A protein surface that exposes tryptophans and leucines among arginines and acidic residues poses a double chemical problem: a partner has to cover the nonpolar side chains without stranding the charges beside them. The target here, a UPF0547 domain-containing protein from an Actinomycetota bacterium, offered such a site, mostly on helices. The starting design was a 79-residue minibinder. All structures and binding outcomes described here were computed, and none was measured.

Target sequence: MSSELERAEAELVAGKNGKALRLAWNVVLDALRRKDVEVLRRAADLSTQIAEASSGKDREGAEQLARYAIASIDDIENGTTQPSFWQKVLGKSAIPTKKCPDCAETIKREAQVCRFCGYRYTPSE

Starting binder sequence: SRKEALKEALEIIEKLEKSGFPYAAYLAIALLYKYDITKDELIKALGAKDEEEFDDMIWDGKDETLKELIKFVKKLINQ

In silico complex, binder last:
Amino acid sequence: MSSELERAEAELVAGKNGKALRLAWNVVLDALRRKDVEVLRRAADLSTQIAEASSGKDREGAEQLARYAIASIDDIENGTTQPSFWQKVLGKSAIPTKKCPDCAETIKREAQVCRFCGYRYTPSE
Amino acid sequence: SRKEALKEALEIIEKLEKSGFPYAAYLAIALLYKYDITKDELIKALGAKDEEEFDDMIWDGKDETLKELIKFVKKLINQ
């Protein structure tokens, strides 16, 4: 537990951001199995630091890991529902939706007509 | 029921596989842990010889890893 997190921190200090991220993911998975909120919180902080030091795929992955660790803490402490949990972890990409341009209600991305106000999408959009 | 919970998990994992998210295998493994599937069961399901190979398979993020997890969950549902 502390050894793996310390290794991840050392790899980040060494500028090996991808390696640090891999270790951080493994720390989070292990902490999740044990429901160890303290380790999850520390891993979230580490993941934020990795994201700040990274770009591209590594930054995206680190940001996702931080969101996942925070959402997992909330789930352990408060018992969130699965759709809300995955919305927090993946943002809005886990269940594809869009906002109606006329009324701002959330509708399915595949919808051609807003069921709330009747706005019709065109195929070119 | 456990079967209904596994069907819900399968739907999420299938969406993760289609999303192209490069760390999707990690999310799928984490989800399966919430349904009380053990690491040992997942190591066996992926055909990994040990924990190190299992970690490599998840990190590589290959489509094959997610496809194998999907097969495993479908097998559990059909038991």

Each step made substitutions in the binder and was compared with the parent sequence, the best design up to that point.

Step 1 combined Ile12Val, Tyr26Lys and Lys39Leu. Ile12, in the first helix, had packed on the target's Trp86, and Tyr26, in the second, on its Trp25 and Leu29. Lys39 had only grazed target Arg33. Predicted binding was greatly reduced, and no reliable complex emerged. Putting a charge in place of a ring on a nonpolar patch was a plausible cause, though the substitutions were not separated.

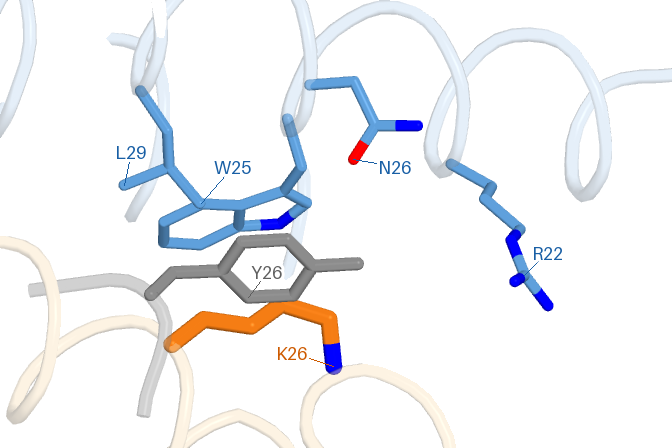
Tyr26Lys beside target Trp25 and Leu29, with the old side chain gray, the new one orange and target residues blue. Here and below, any dashes link polar atoms that lie close in one sampled model; the text follows the consensus of the predictions, so the two can differ.

Step 2 paired Pro22Asp, at a loop position without steady target contact, with Tyr26Trp, again over target Trp25 and Leu29. The variant ranked far worse and could not be placed with confidence. Tryptophan may have been too bulky, or aspartate may have unsettled the loop.

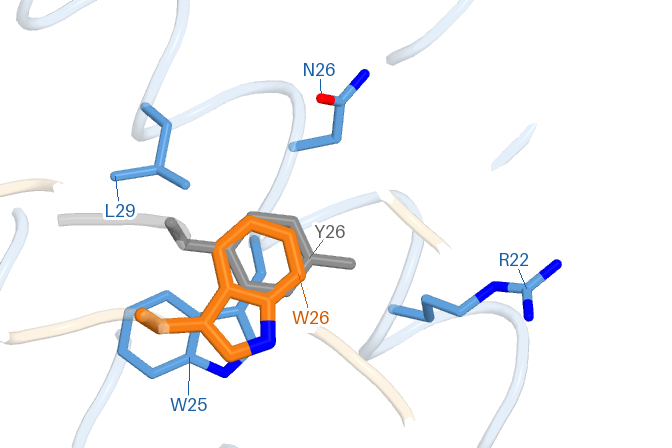
Tyr26Trp with target Arg22, Trp25, Asn26 and Leu29.

Step 3 introduced Lys15Leu, Tyr23Phe and Tyr35Asn. Lys15 and Tyr35 had barely reached target Ala94 and Gln82, respectively, while Tyr23, in the loop, lay on the target's Leu21, Trp25 and Gly61. Predicted binding improved, and this became the parent sequence. Leu15 packed on target Ile95, Phe23 kept the tyrosine's partners and added target Lys57, and Asn35 made no steady contact. The binder's Glu11 also formed a salt bridge with target Lys108. The new nonpolar contact at position 15 may have contributed.

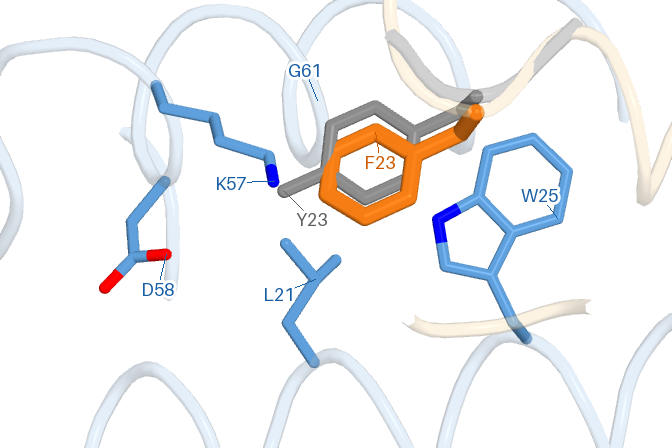
Tyr23Phe among target Leu21, Trp25, Lys57 and Gly61.

Step 4 made Glu8Arg and Asp56Asn. Glu8 had formed a salt bridge with target Arg115, and Asp56, in the fourth helix, with target Arg22. Predicted affinity decreased sharply, leaving no dependable pose. Reversing one negative charge and neutralizing another probably removed attraction to both arginines.

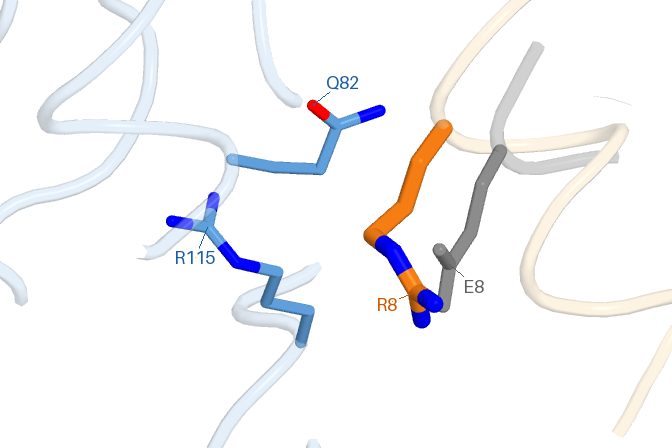
Glu8Arg near target Gln82 and Arg115.

In step 5, Asp56Gln and Trp59Tyr changed the salt bridge to target Arg22 and a ring that rested on target Leu21 and Arg22. The variant was predicted to bind more weakly. Gln56 scarcely met the arginine, while Tyr59 still packed on it and hydrogen-bonded to target Lys57 and Asp58. The binder's Lys34 lost its salt bridge to target Asp75. The new hydrogen bonds apparently did not repay the lost charge pairs.

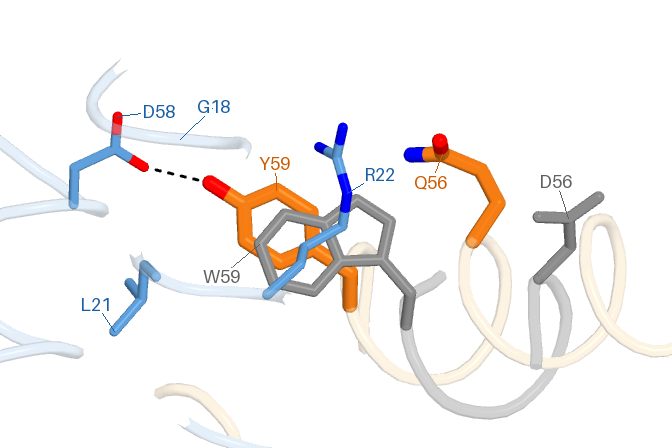
Asp56Gln and Trp59Tyr with target Leu21, Arg22 and Asp58.

Step 6 joined Phe23Lys, at the ring covering target Leu21, Trp25, Lys57 and Gly61, with Tyr33His, at a ring lying against target Arg33. It ranked much worse, with no trustworthy binding geometry. A lysine would be costly to bury against leucine and tryptophan, although the histidine's share was unknown.

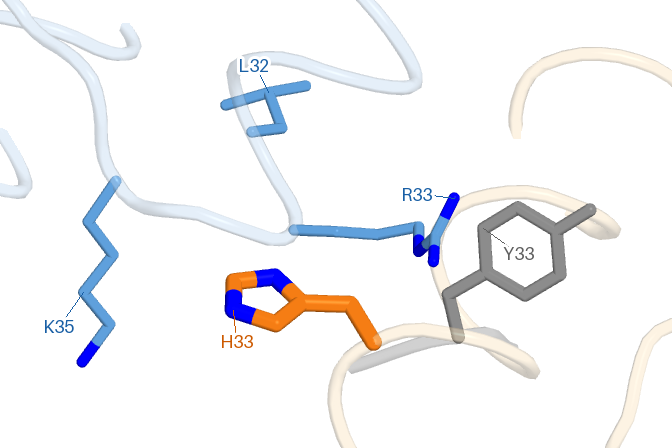
Tyr33His near target Leu32, Arg33 and Lys35, with the variant laid onto the earlier design's pose.

Step 7 brought together Glu11Met, Tyr33Gln and Asp56Ala. The old residues had, in turn, paired with target Lys108, packed on target Arg33 and paired with target Arg22. Predicted binding was strongly reduced, and the pose was uncertain. Every variant lacking Asp56 had fared worse, which pointed to its charge, though it was never changed alone.

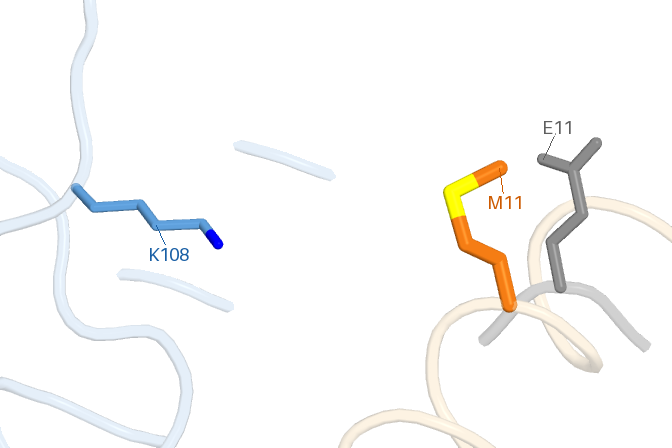
Glu11Met beside target Lys108.

Step 8 tested Leu15Met, against target Ile95, with Tyr26Ile, against target Trp25 and Leu29. The design was predicted to bind far more weakly. Met15 kept its partner, but Ile26 reached only Trp25, and the binder's Phe23 lost contact with that tryptophan. With lysine, tryptophan and isoleucine all appearing in much poorer variants, position 26 seemed to need tyrosine's particular size and shape.

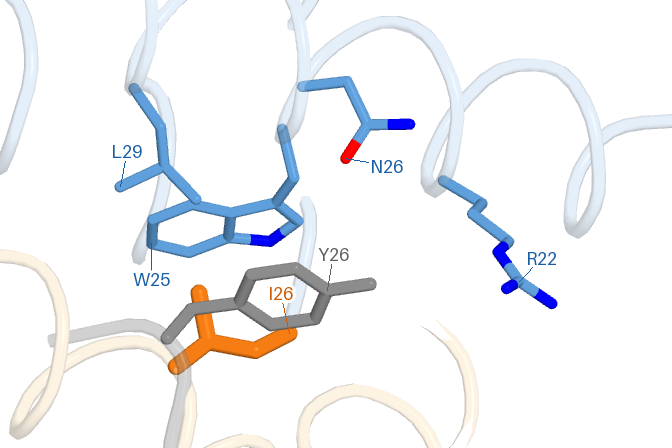
Tyr26Ile over target Trp25 and Leu29.

Step 9 was Lys62Gln alone, at a fifth-helix position with no steady target contact. Predicted affinity increased, and the substitution was carried forward. Gln62 also stayed clear of the target, and the only new encounter brought the binder's Lys39 near the like charge of target Arg33. The contacts did not explain the gain.

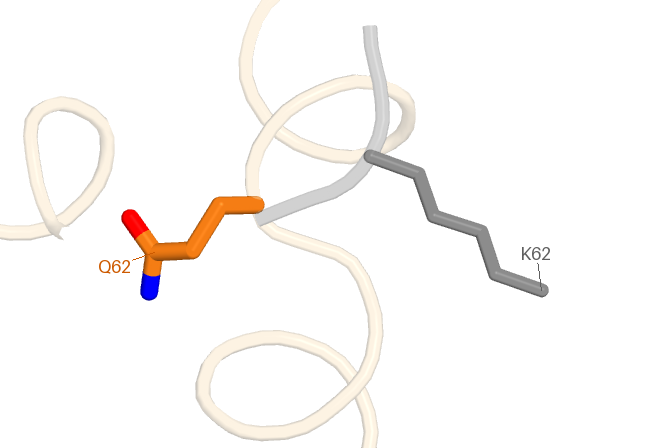
Lys62Gln, with no target residue close enough to be drawn.

Step 10 combined Ser19Lys and Ala30Gly. Ser19 had made no lasting contact, and Ala30 had packed on target Tyr68. The variant ranked better and became the parent sequence. Lys19 lay against target Leu90, while Gly30 only brushed target Leu29, Leu32 and Tyr68. The binder's Leu15, Phe21 and Ile29 gained nonpolar contacts, and its Glu11 lost the salt bridge. Glycine usually destabilizes a helix, but here the missing methyl group may have let neighboring side chains settle closer.

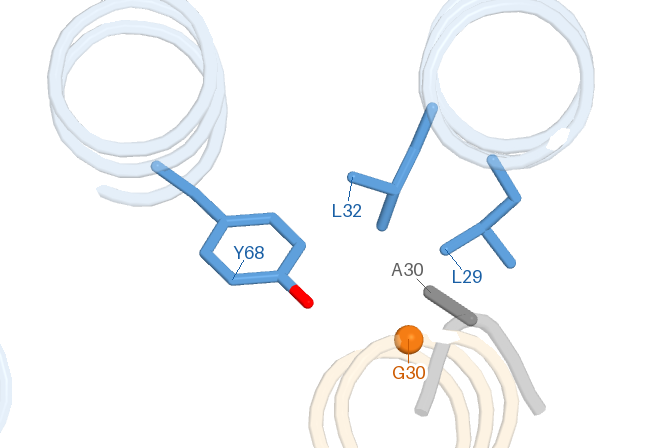
Ala30Gly facing target Leu29, Leu32 and Tyr68.

Step 11 made Phe21Val, Leu27Arg and Trp59Tyr. Phe21 had touched target Val89, Leu27 had sat among target Trp25, Gln64, Tyr68 and Phe85, and Trp59 had covered target Arg22. Predicted binding was reduced, and the pose shifted. Arg27 hydrogen-bonded to target Gln64 but gave up the aromatic packing, Val21 barely reached target Asp102, and Tyr59 stayed on the arginine. The first helix lost packing on target Trp86 and Leu90. A charge in the aromatic pocket likely displaced the binder.

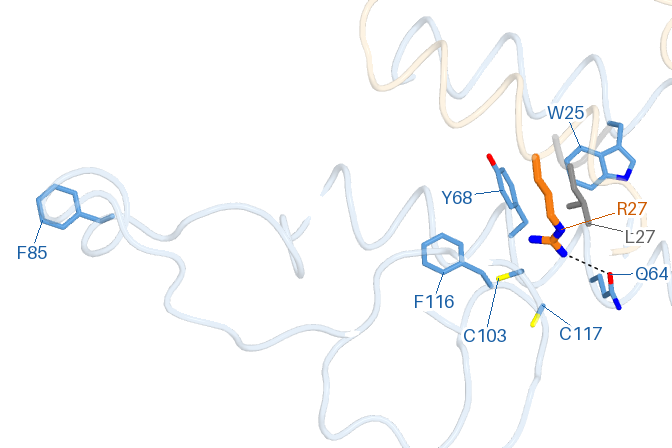
Leu27Arg with target Trp25, Gln64, Tyr68 and Phe85.

In step 12, Tyr33Asn replaced a ring that packed on target Leu29 and Arg33. Predicted binding was essentially unchanged, so the parent sequence stayed. Asn33 both packed on the arginine and hydrogen-bonded to it, perhaps offsetting the lost leucine contact. A ring was thus dispensable here, which suggested that the losses in steps 6 and 7 owed more to their other substitutions.

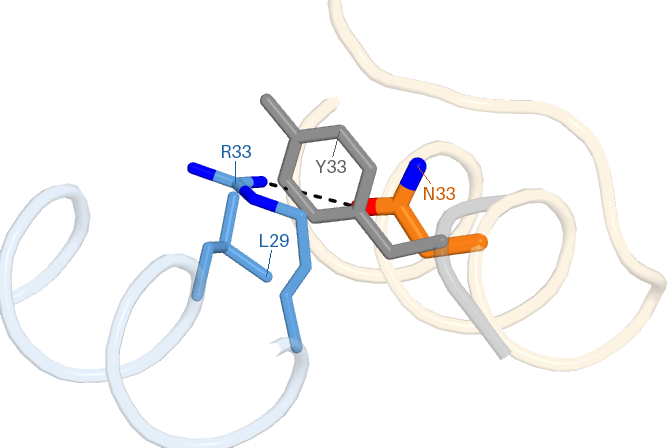
Tyr33Asn beside target Leu29 and Arg33.

Step 13 paired Glu4Asp, away from the interface, with Leu27Ile, in the pocket of target Trp25, Gln64, Tyr68 and Phe85. The variant ranked about the same and was not kept. Asp4 made no steady contact, while Ile27 retained most of the packing and met Tyr68 through a backbone hydrogen bond. The pocket appeared to accept either aliphatic isomer.

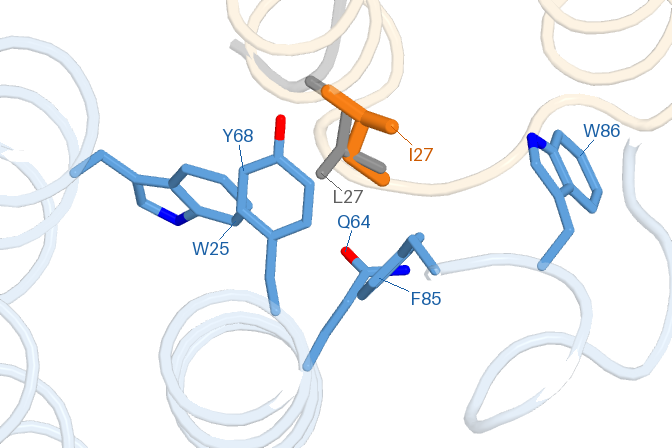
Leu27Ile among target Trp25, Gln64, Tyr68 and Phe85.

Step 14, Ile29Val, shortened a side chain resting on the target's Leu29. Predicted affinity held level, and the parent sequence was retained. Valine kept the contact, so the extra carbon evidently added little. The binder's Glu11 regained its salt bridge with target Lys108, without a net benefit.

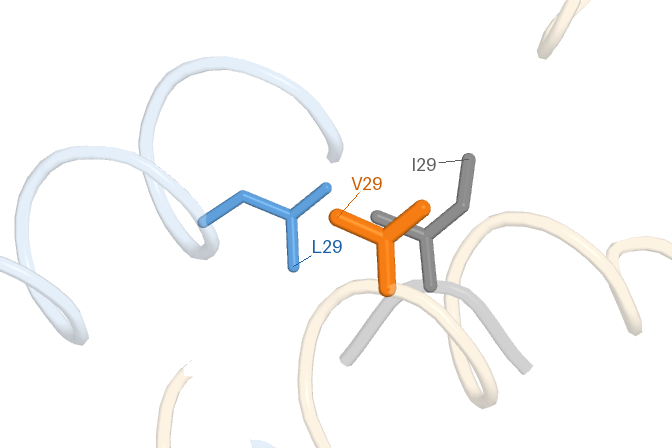
Ile29Val against target Leu29.

Step 15 introduced Glu11Tyr, where the parent sequence had no steady contact, and Ile29Ser, again at target Leu29. Predicted binding was about unchanged, and neither was carried forward. Tyr11 packed on target Ala94 and hydrogen-bonded to the backbone of target Ser93, while Ser29 hardly reached the leucine. Either a gain canceled a loss, or both positions mattered little.

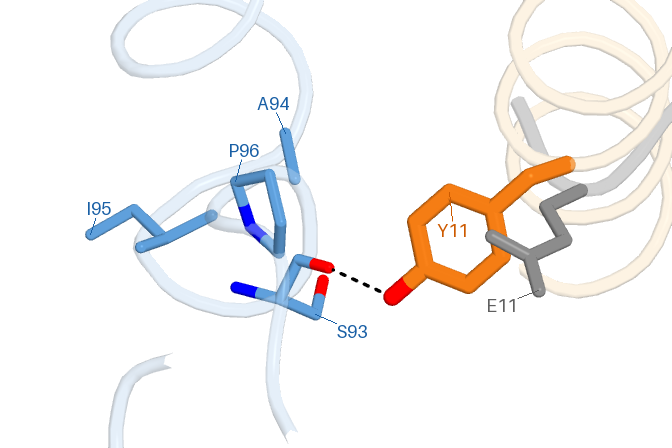
Glu11Tyr along target Ser93, Ala94, Ile95 and Pro96.

Step 16 made Phe21Val and Phe23Tyr in the loop, where Phe21 touched target Val89 and Phe23 touched target Leu21, Trp25 and Gly61. The design was predicted to bind more tightly and became the parent sequence. Val21 kept its contact, and Tyr23 packed on target Trp25 and Gly61. No added contact accounted for the improvement. The result did suggest that valine had not been the main problem in step 11, and that restoring tyrosine did not undo the gain of step 3.

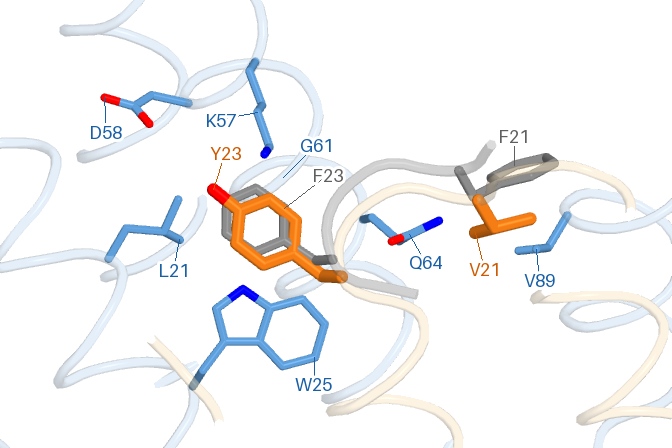
Phe21Val and Phe23Tyr with target Leu21, Trp25, Gly61 and Val89.

Step 17 combined Pro22Leu and Leu31Ile. Pro22 had just grazed target Gln64, while Leu31 had packed on target Trp86 and made a backbone hydrogen bond with target Tyr68. Predicted binding improved, and both substitutions were kept. Leu22 packed on target Glu60 and formed a backbone hydrogen bond with Gln64, and Ile31 retained only the tryptophan contact. The binder's Val21 reached target Leu90 as its Leu15 and Leu16 withdrew. Replacing proline frees a backbone NH, and leucine offers packing without the charge that aspartate brought in step 2, which may explain the gain.

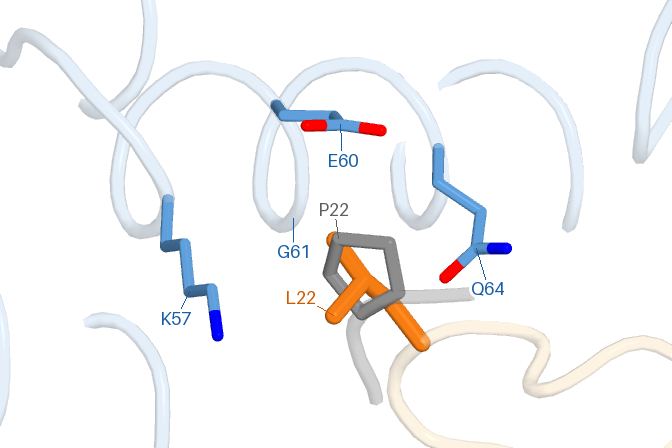
Pro22Leu near target Lys57, Glu60, Gly61 and Gln64.

Step 18 enlarged two loop residues through Val21Ile, on target Leu90, and Tyr23Trp, on target Leu21, Trp25 and Gly61. Predicted affinity decreased. Both kept their partners and Trp23 added target Gln64, but the binder's Leu22 lost its hydrogen bond to that glutamine. The extra bulk may have pushed the loop out of position, despite added packing elsewhere.

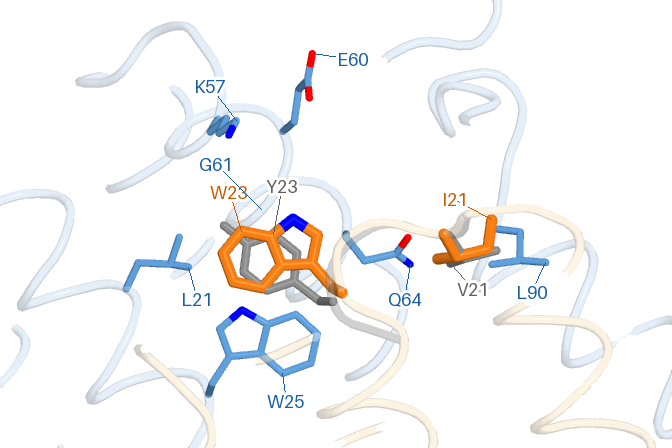
Val21Ile and Tyr23Trp with target Trp25, Gly61, Gln64 and Leu90, with the old binder laid onto the new pose.

The best design was therefore that of step 17, which ranked far better than the start and had a confidently predicted interface. It carried Lys15Leu, Ser19Lys, Phe21Val, Pro22Leu, Ala30Gly, Leu31Ile, Tyr35Asn and Lys62Gln.

Final binder sequence: SRKEALKEALEIIELLEKKGVLYAAYLAIGILYKNDITKDELIKALGAKDEEEFDDMIWDGQDETLKELIKFVKKLINQ

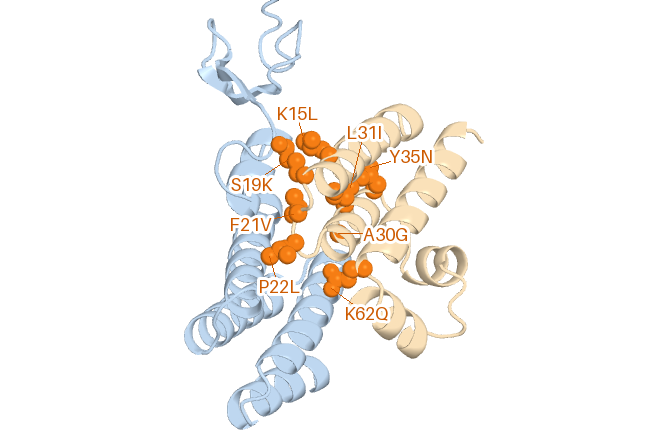
The final complex, with the target pale blue, the binder pale orange and side chains that differ from the start as orange spheres.

The predictions favored a binder that surrounded the target's Trp25 with tyrosine or phenylalanine at position 23, tyrosine at 26 and leucine or isoleucine at 27. Aliphatic residues at binder positions 12, 15, 21 and 31 covered target Trp86, Leu90 and Ile95, while Leu22 anchored the loop at target Glu60 and Gln64. Target Arg22 was best served by the binder's Asp56 and Trp59 together. Binder positions 11, 29 and 33 were more permissive. Although most of the evidence came from combined substitutions, the predictions argued against charges at positions 23, 26 and 27, against tryptophan at 23 or 26, and against giving up the negative charge at 56.